# Design review: an antibody Fv against bacterial 5-hydroxyisourate hydrolase

The target was bacterial 5-hydroxyisourate hydrolase: MAGITTHVLDTDRGRPAAGVRIDFSVLDNGQWRLIKSVVTNADGRTDGPLLPADKAETGQYQLEFHVDQYFQSRPGTSEADIFIDNPVVRFAVFDAKQHYHVPMLCAPSSFTTYRGS

The starting Fv was: VH: QVQLVQSGAEVKKPGSSVKVSCKASGYTFSFFSISWVRQAPGQGLEYLGIIDPIKLTPNYNEKFKGRVTITADKSTSTAYMELSSLRSEDTAVYYCARIGEIEVGGQSRNDVWGQGTMVTVSS VL: DVVMTQSPLSLPVTLGQPASISCRSSQSLQIGNFPHYLYWFQQRPGQSPRRLIYEASNRDSGVPDRFSGSGSGTDFTLKISRVEAEDVGVYYCMQAYTSPRTFGQGTKLEIK

Folding the sequences together gives this model.
Amino acid sequence: MAGITTHVLDTDRGRPAAGVRIDFSVLDNGQWRLIKSVVTNADGRTDGPLLPADKAETGQYQLEFHVDQYFQSRPGTSEADIFIDNPVVRFAVFDAKQHYHVPMLCAPSSFTTYRGS
Amino acid sequence: QVQLVQSGAEVKKPGSSVKVSCKASGYTFSFFSISWVRQAPGQGLEYLGIIDPIKLTPNYNEKFKGRVTITADKSTSTAYMELSSLRSEDTAVYYCARIGEIEVGGQSRNDVWGQGTMVTVSS
Amino acid sequence: DVVMTQSPLSLPVTLGQPASISCRSSQSLQIGNFPHYLYWFQQRPGQSPRRLIYEASNRDSGVPDRFSGSGSGTDFTLKISRVEAEDVGVYYCMQAYTSPRTFGQGTKLEIK
């Protein structure tokens, strides 16, 4: 089962990050071209995959996570403590039949991402 | 109720400027881009530009290069379009629109348009 | 700029009959298998525009199923299976593939 998925966790508070906008793009002829934008739900997930299995193609993709806006809106967060702007994660899909899960673990001053399962 | 409410009609002289406001309510303003579209009397739709309230970097139709400025204010949930160096051919109804290109769980993707602002440019 | 050409520009239709509006772009609006960057709008007399179809073929919520969109590449079609009195207005296609976004000239649908 192919597809691209993500999950955003607020590691500062140990909870899913709801209300994070994510911009999903593909590299097309030297230019990043937006496929869709989504906003994370209450579980810090998207309501469906970013790329469903029947649309999966090999290629280069990127996710831009608007975590700056999330932390600015989060109660009890000082804007002065927000260091991370909007992480951009670029990755390659070499096998369109595989599943690619790209979680975002974020805090105001740091983030971690990796290929999960 | 999701709404976009625009400022009232304006009559302007050639060479002046106009600034149209677009107040959003009933949805999370920062999640959706605001487009500006105009329609001259009896004519078709013409795209002016778009602003993403998160990035605050507008994208303009180059036809209006240097004359159009699009901004957004998140604290008031209001977008603005300013057109300078007005000419008689700028007489049109100006619309703001949320053309739903973002998937937001629990919120409708349907477009929302303001009521339109008539701008008349006459000497 | 991408030029969007609609045909016909004027479309008189008998109530209850089908209607078809063509939209052709000056360049392809598609990347690989990804959705087309083509939208259809309706503007009823005296009203703001309203989107009917996104990504060439998907109806927006609340749009009657008598409306359908189809096409690929450079050629797109909006169909109304049975025209009703409330369908009177002007229909526009719009591309969002490249900046600036551009509309077709519009197709005025009237009941004859």

All structures and binding outcomes here were computed, and none came from measurement.

## 1. H:F31->G and H:V104->D

H:F31 in CDR-H1 rested against target G19 and V39, and H:V104 in CDR-H3 also touched V39. (H: and L: mark the binder's sequentially numbered heavy and light chains; target residues have no prefix.)

With both swaps, the variant was predicted to bind far more weakly than the starting design, which was kept. It could not be placed reliably on the target, so its contacts were unknown. Stripping the hydrophobic cover from V39 was a plausible cause, though neither swap could be singled out.

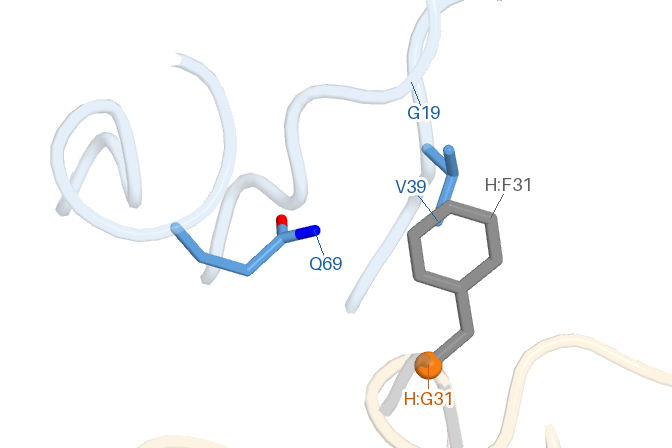
H:F31->G laid onto the earlier design's pose, with the old side chain gray, the new one orange and target G19, V39 and Q69 blue. The close-ups each come from a single predicted structure, whose polar contacts are dashed; the discussion ignores those that don't recur across predictions.

## 2. H:I54->Y and L:F34->W

H:I54 in CDR-H2 lay against R21, H66 and Q69, while L:F34 in CDR-L1 occupied a hydrophobic patch formed by V26, I35, L51 and Y61.

Modelling suggested that these swaps rendered the binder less potent than the starting design, and both were dropped. H:Y54 left R21 and hydrogen-bonded to D68 and N86, while L:W34 traded V26 for F24. One or both larger rings may have fitted poorly enough to outweigh the new bonds.

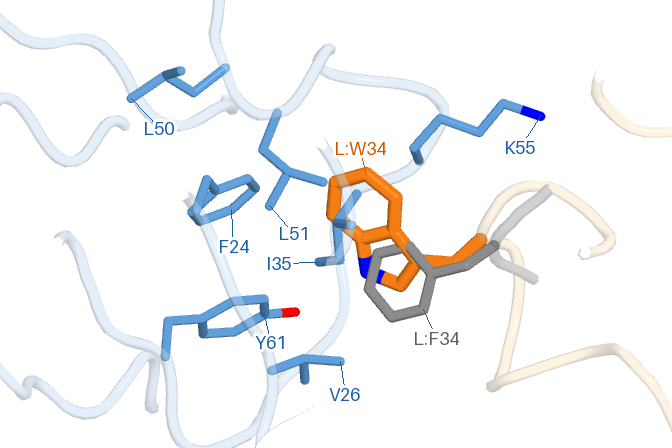
L:F34->W with target F24, V26, I35, L51 and Y61.

## 3. H:F31->L

This swap replaced the ring touching G19 and V39 with a smaller, branched hydrophobe.

The predicted verdict was a loss against the starting design, so phenylalanine stayed. Leucine still reached V39 but no longer met G19, suggesting that the ring's breadth mattered as well as its hydrophobicity.

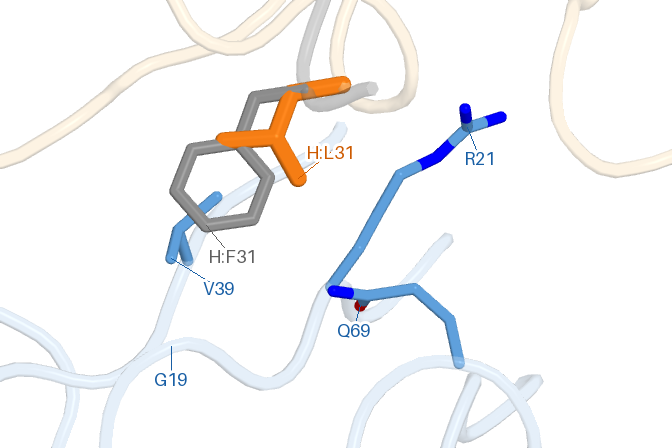
H:F31->L with target G19, R21, V39 and Q69.

## 4. H:G106->A

H:G106 in CDR-H3 only grazed D47.

Taken alone, the alanine swap was expected to leave binding about as tight as in the starting design, and it was not adopted. Alanine also merely brushed D47, so its methyl group apparently found little to grip or obstruct.

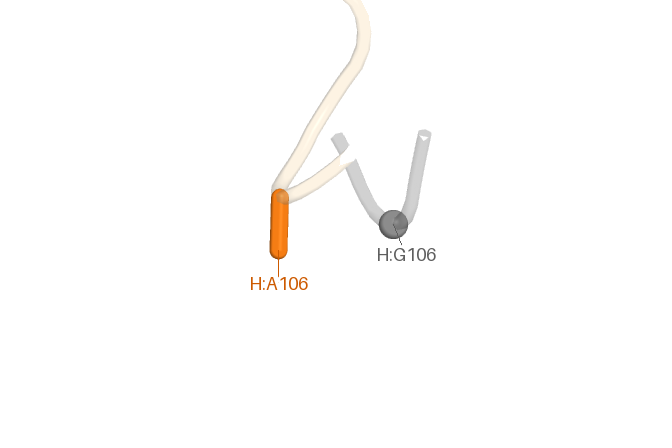
H:G106->A, with no target residue close enough to be drawn.

## 5. L:F34->L

Leucine replaced the ring that sat against V26, I35, L51 and Y61.

According to the prediction, this variant bound better than the starting design, and it became the best design so far. Leucine retained V26, I35 and L51 but gave up Y61. Elsewhere, the H:G106 backbone gained a hydrogen bond to D47, H:D52 no longer sat near the like-charged D23, and L:N33 lost a hydrogen bond to E57. A smaller, more flexible side chain may have let the Fv settle more comfortably.

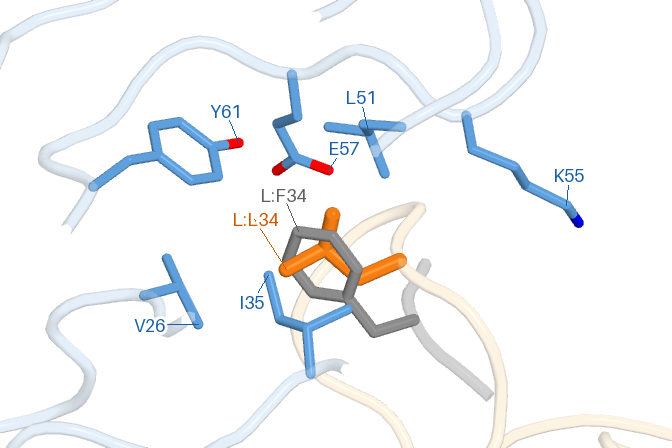
L:F34->L with target V26, I35, L51 and Y61.

## 6. H:I54->L and L:Y97->F

In the best design so far, H:I54 touched R21 and Q69. L:Y97 in CDR-L3 hydrogen-bonded to D28 and lay along R33, which it also held through a backbone hydrogen bond.

Predicted engagement of the target intensified, and both swaps were carried forward. H:L54 added contact with H66, while L:F97 kept both R33 interactions without the D28 bond. H:E103 lost contact with V38. Leucine's shape may have suited its site better, or the tyrosine hydroxyl may have cost more to desolvate than it returned; the pairing left this open.

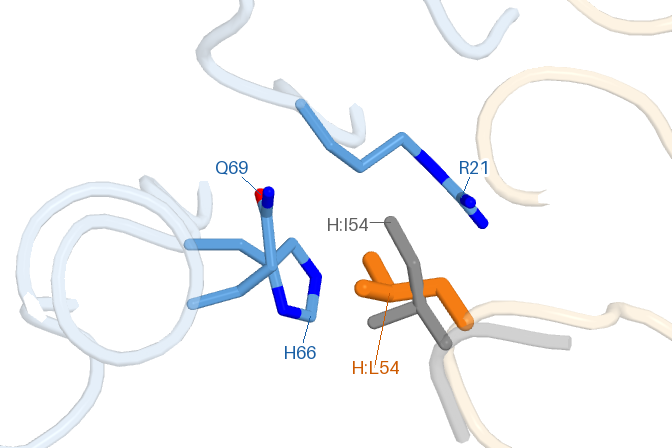
H:I54->L with target R21, H66 and Q69.

## 7. L:L34->R

This swap put a positive charge where leucine touched V26, I35, L51 and E57.

The variant was computed to bind about as strongly as the best design so far, and leucine stayed. Arginine lost I35 but kept V26 and L51, formed a salt bridge with E57, and hydrogen-bonded to Y61 and the T58 backbone. These polar gains probably just offset the lost contact and the cost of partly burying a charge.

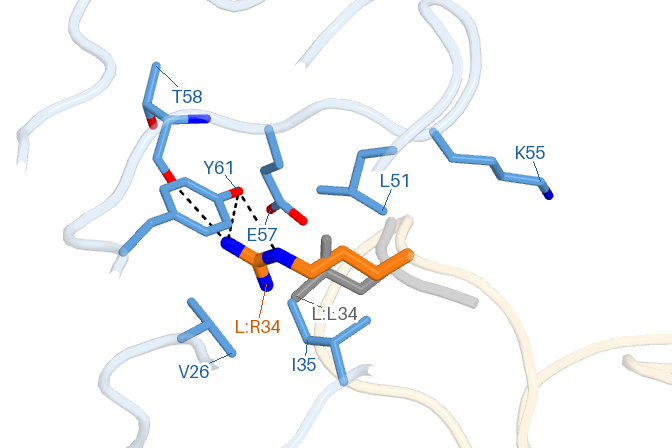
L:L34->R with target V26, I35, L51, E57, T58 and Y61.

## 8. H:K55->N

H:K55 in CDR-H2 formed a salt bridge with D23 and leaned on H66, although it lay near the like-charged R21.

The swap was predicted to render the binder far less potent than the best design so far, and it was discarded. Asparagine made no lasting target contact, and the pose shifted. H:F31 lost G19, and the hydrogen bonds from H:G105 and L:Y37 to the backbones of V39 and L34 disappeared. Lysine's charge and reach likely helped anchor the whole Fv.

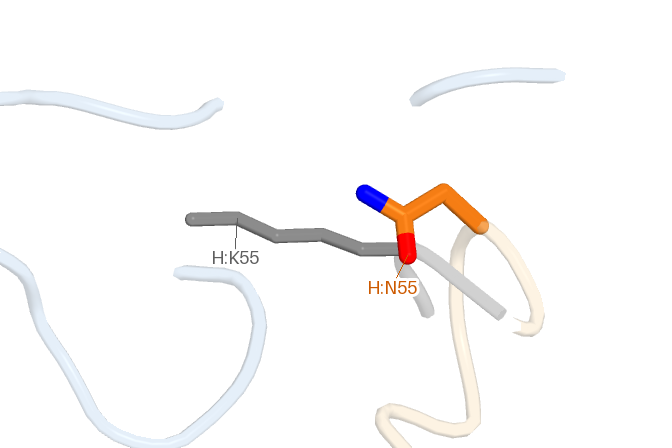
H:K55->N, with the old binder laid onto the new pose and no target residue close enough to be drawn.

## 9. H:G106->L

By this stage, the backbone of H:G106 hydrogen-bonded to D47.

The computed verdict on leucine was a loss against the best design so far, so glycine remained. Leucine found no stable partner. Neighbouring H:G105 switched its backbone bond from V39 to D47, and L:Y37 touched R33 in place of L:I31. Since alanine had been tolerated in the starting design, the likely problem was bulk rearranging the loop.

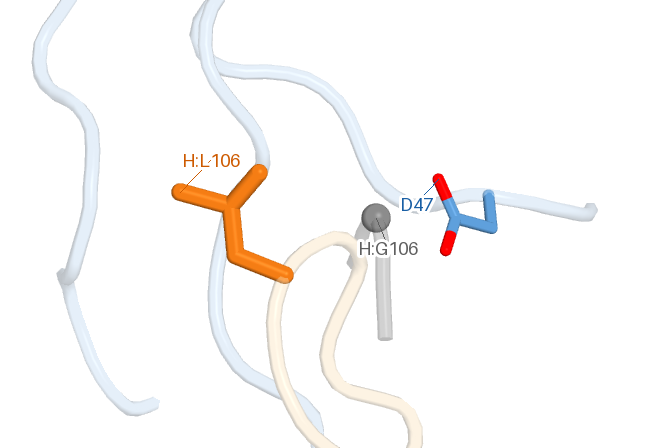
H:G106->L with target D47.

## 10. H:I102->W

H:I102 in CDR-H3 sat against the strand residues S37 and V38.

On its own, the tryptophan swap was expected to make binding less tight than in the best design so far, and it was set aside. The indole contacted K36 instead, and the backbone bond between H:G105 and V39 was lost. The ring was probably too large for isoleucine's place beside the strand.

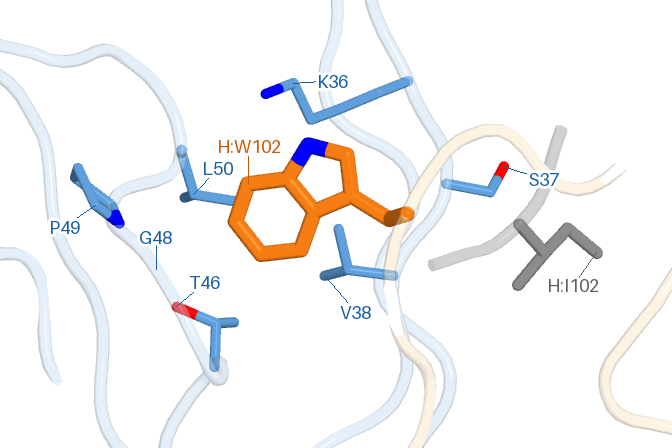
H:I102->W, with the old binder laid onto the new pose, beside target K36, S37 and V38.

## 11. H:E101->P and L:Y37->W

H:E101 in CDR-H3 scarcely reached S37, while L:Y37 in CDR-L1 hydrogen-bonded to the backbone of target L34.

According to the prediction, this variant bound much like the best design so far, and the pair was not adopted. Proline touched L34 and K36 and made a backbone-to-backbone bond with S37. Tryptophan preserved the L34 bond and spread over V26, R33, L34 and I35. However, H:I102 lost S37 and V38, and H:F31 exchanged G19 for R21 and Q69. Gains and losses may have cancelled.

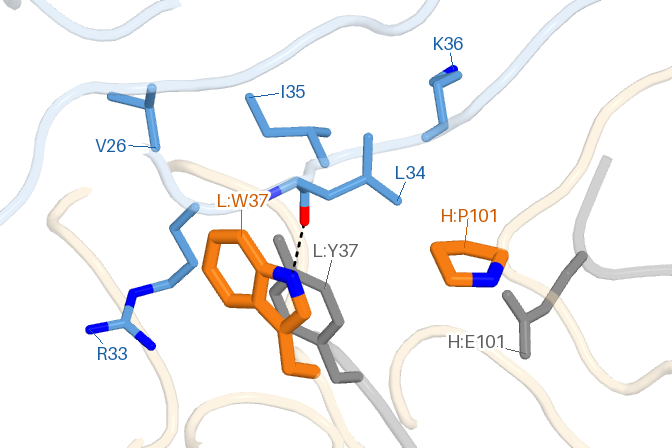
L:Y37->W and H:E101->P with target V26, R33, L34, I35 and K36.

## 12. L:L34->W and L:F97->D

L:L34 contacted V26, I35, L51 and E57, and L:F97 held R33 through packing and a backbone hydrogen bond.

Modelled engagement waned sharply relative to the best design so far, and neither swap was kept. Aspartate hardly met R33 despite its opposite charge, and tryptophan again reached F24 instead of V26. L:N33 lost its bond to the D54 backbone, and L:Y37 moved its bond from L34 to I35. Crowding at the hydrophobic patch and lost cover on R33 could both have contributed.

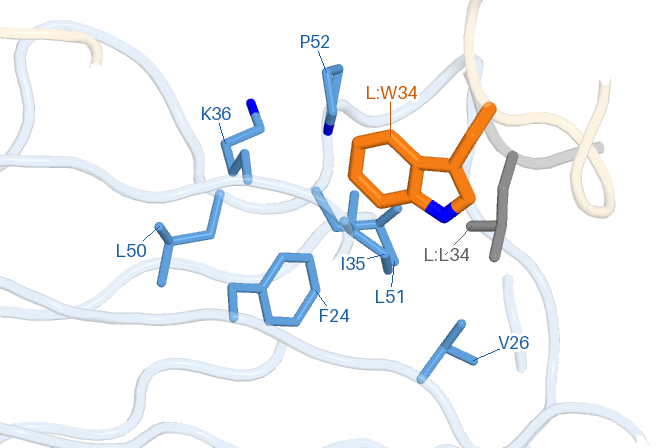
L:L34->W with target F24, V26, I35 and L51.

## 13. H:G105->L and L:F97->Y

H:G105 in CDR-H3 shared a backbone hydrogen bond with V39, and L:F97 lay along R33.

This variant was predicted to bind more weakly than the best design so far, which stood. H:L105 touched N41 instead of bonding to V39, and H:G106 lost its D47 bond. Tyrosine kept the R33 interactions and added hydrogen bonds to D28 and R33. Bulk may have disturbed the glycine pair, but a cost from the restored hydroxyl could not be excluded.

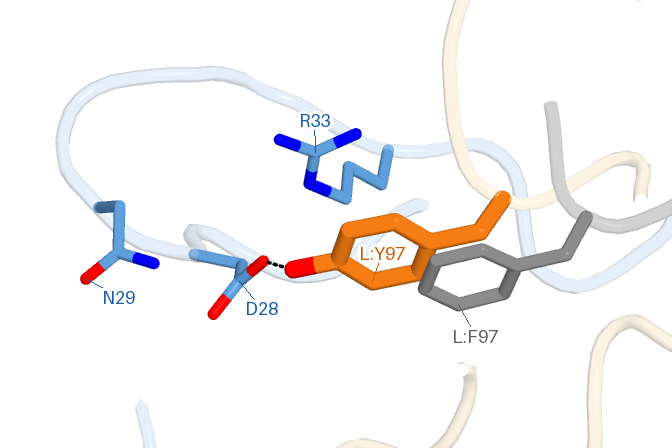
L:F97->Y with target D28, N29 and R33.

## 14. H:I102->V and L:Y37->W

H:I102 rested on S37 and V38, and L:Y37 hydrogen-bonded to the backbone of target L34.

The predicted verdict was a gain over the best design so far, and both swaps were kept. Tryptophan retained that bond while covering R33, L34 and I35. Valine kept S37, and H:E103 picked up V38. H:F31 gained a backbone bond to R21, whereas H:G105 lost its V39 bond and L:I31 left R33. The indole's broader packing may have helped, but it had brought no net gain alongside H:E101->P, so the benefit could have come from either swap or their combination.

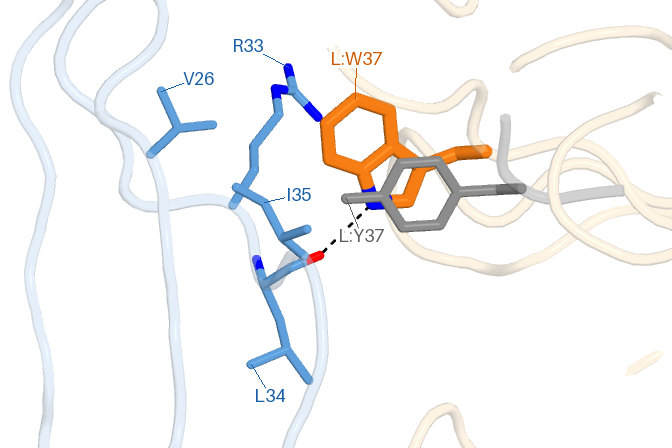
L:Y37->W with target V26, R33, L34 and I35.

## The final design

The best design overall was: VH: QVQLVQSGAEVKKPGSSVKVSCKASGYTFSFFSISWVRQAPGQGLEYLGIIDPLKLTPNYNEKFKGRVTITADKSTSTAYMELSSLRSEDTAVYYCARIGEVEVGGQSRNDVWGQGTMVTVSS VL: DVVMTQSPLSLPVTLGQPASISCRSSQSLQIGNLPHWLYWFQQRPGQSPRRLIYEASNRDSGVPDRFSGSGSGTDFTLKISRVEAEDVGVYYCMQAFTSPRTFGQGTKLEIK

It carried H:I54->L, H:I102->V, L:F34->L, L:Y37->W and L:Y97->F. It was predicted to bind far better than the starting design, with a confidently modelled interface.

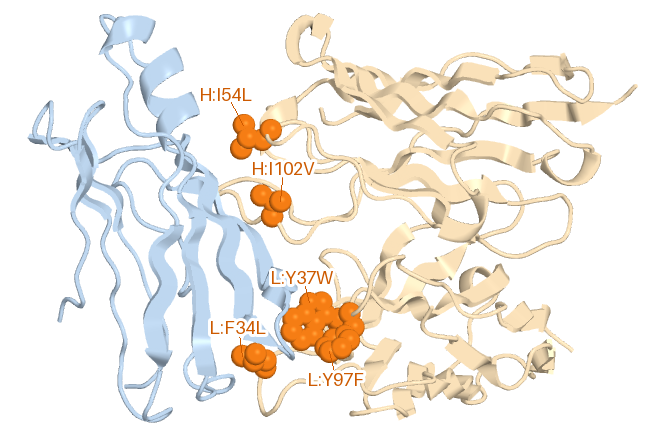
The final complex, with the target pale blue, the binder pale orange and side chains that differ from the start as orange spheres.

## What this target wants from a binder

On the heavy chain, the predictions favored a long, positive side chain at H:55, where lysine bridged to D23 and E64 in the final model. They also favored a broad ring at H:31 over G19 and V39 and, within paired swaps, leucine at H:54 and valine at H:102. H:V104 added hydrophobic contact with V39. H:D52 paired with R21, while H:E103 paired with K36 and bonded to the backbones of S37 and V39; neither acid was varied.

On the light chain, the predictions favored a flexible, non-aromatic residue at L:34, with leucine and arginine about equal. Tryptophan at L:37 covered the strand from R33 to I35, and phenylalanine at L:97 lay on R33, though neither was tested alone.

The predictions argued against removing the H:K55 charge, shrinking H:F31, or placing large side chains at H:102 or H:106. Paired swaps also cast doubt on tryptophan at L:34, tyrosine at H:54, leucine at H:105, and aspartate at H:104 or L:97. Overall, they favored a preserved charge anchor and well-fitted hydrophobic side chains over extra hydrogen bonds.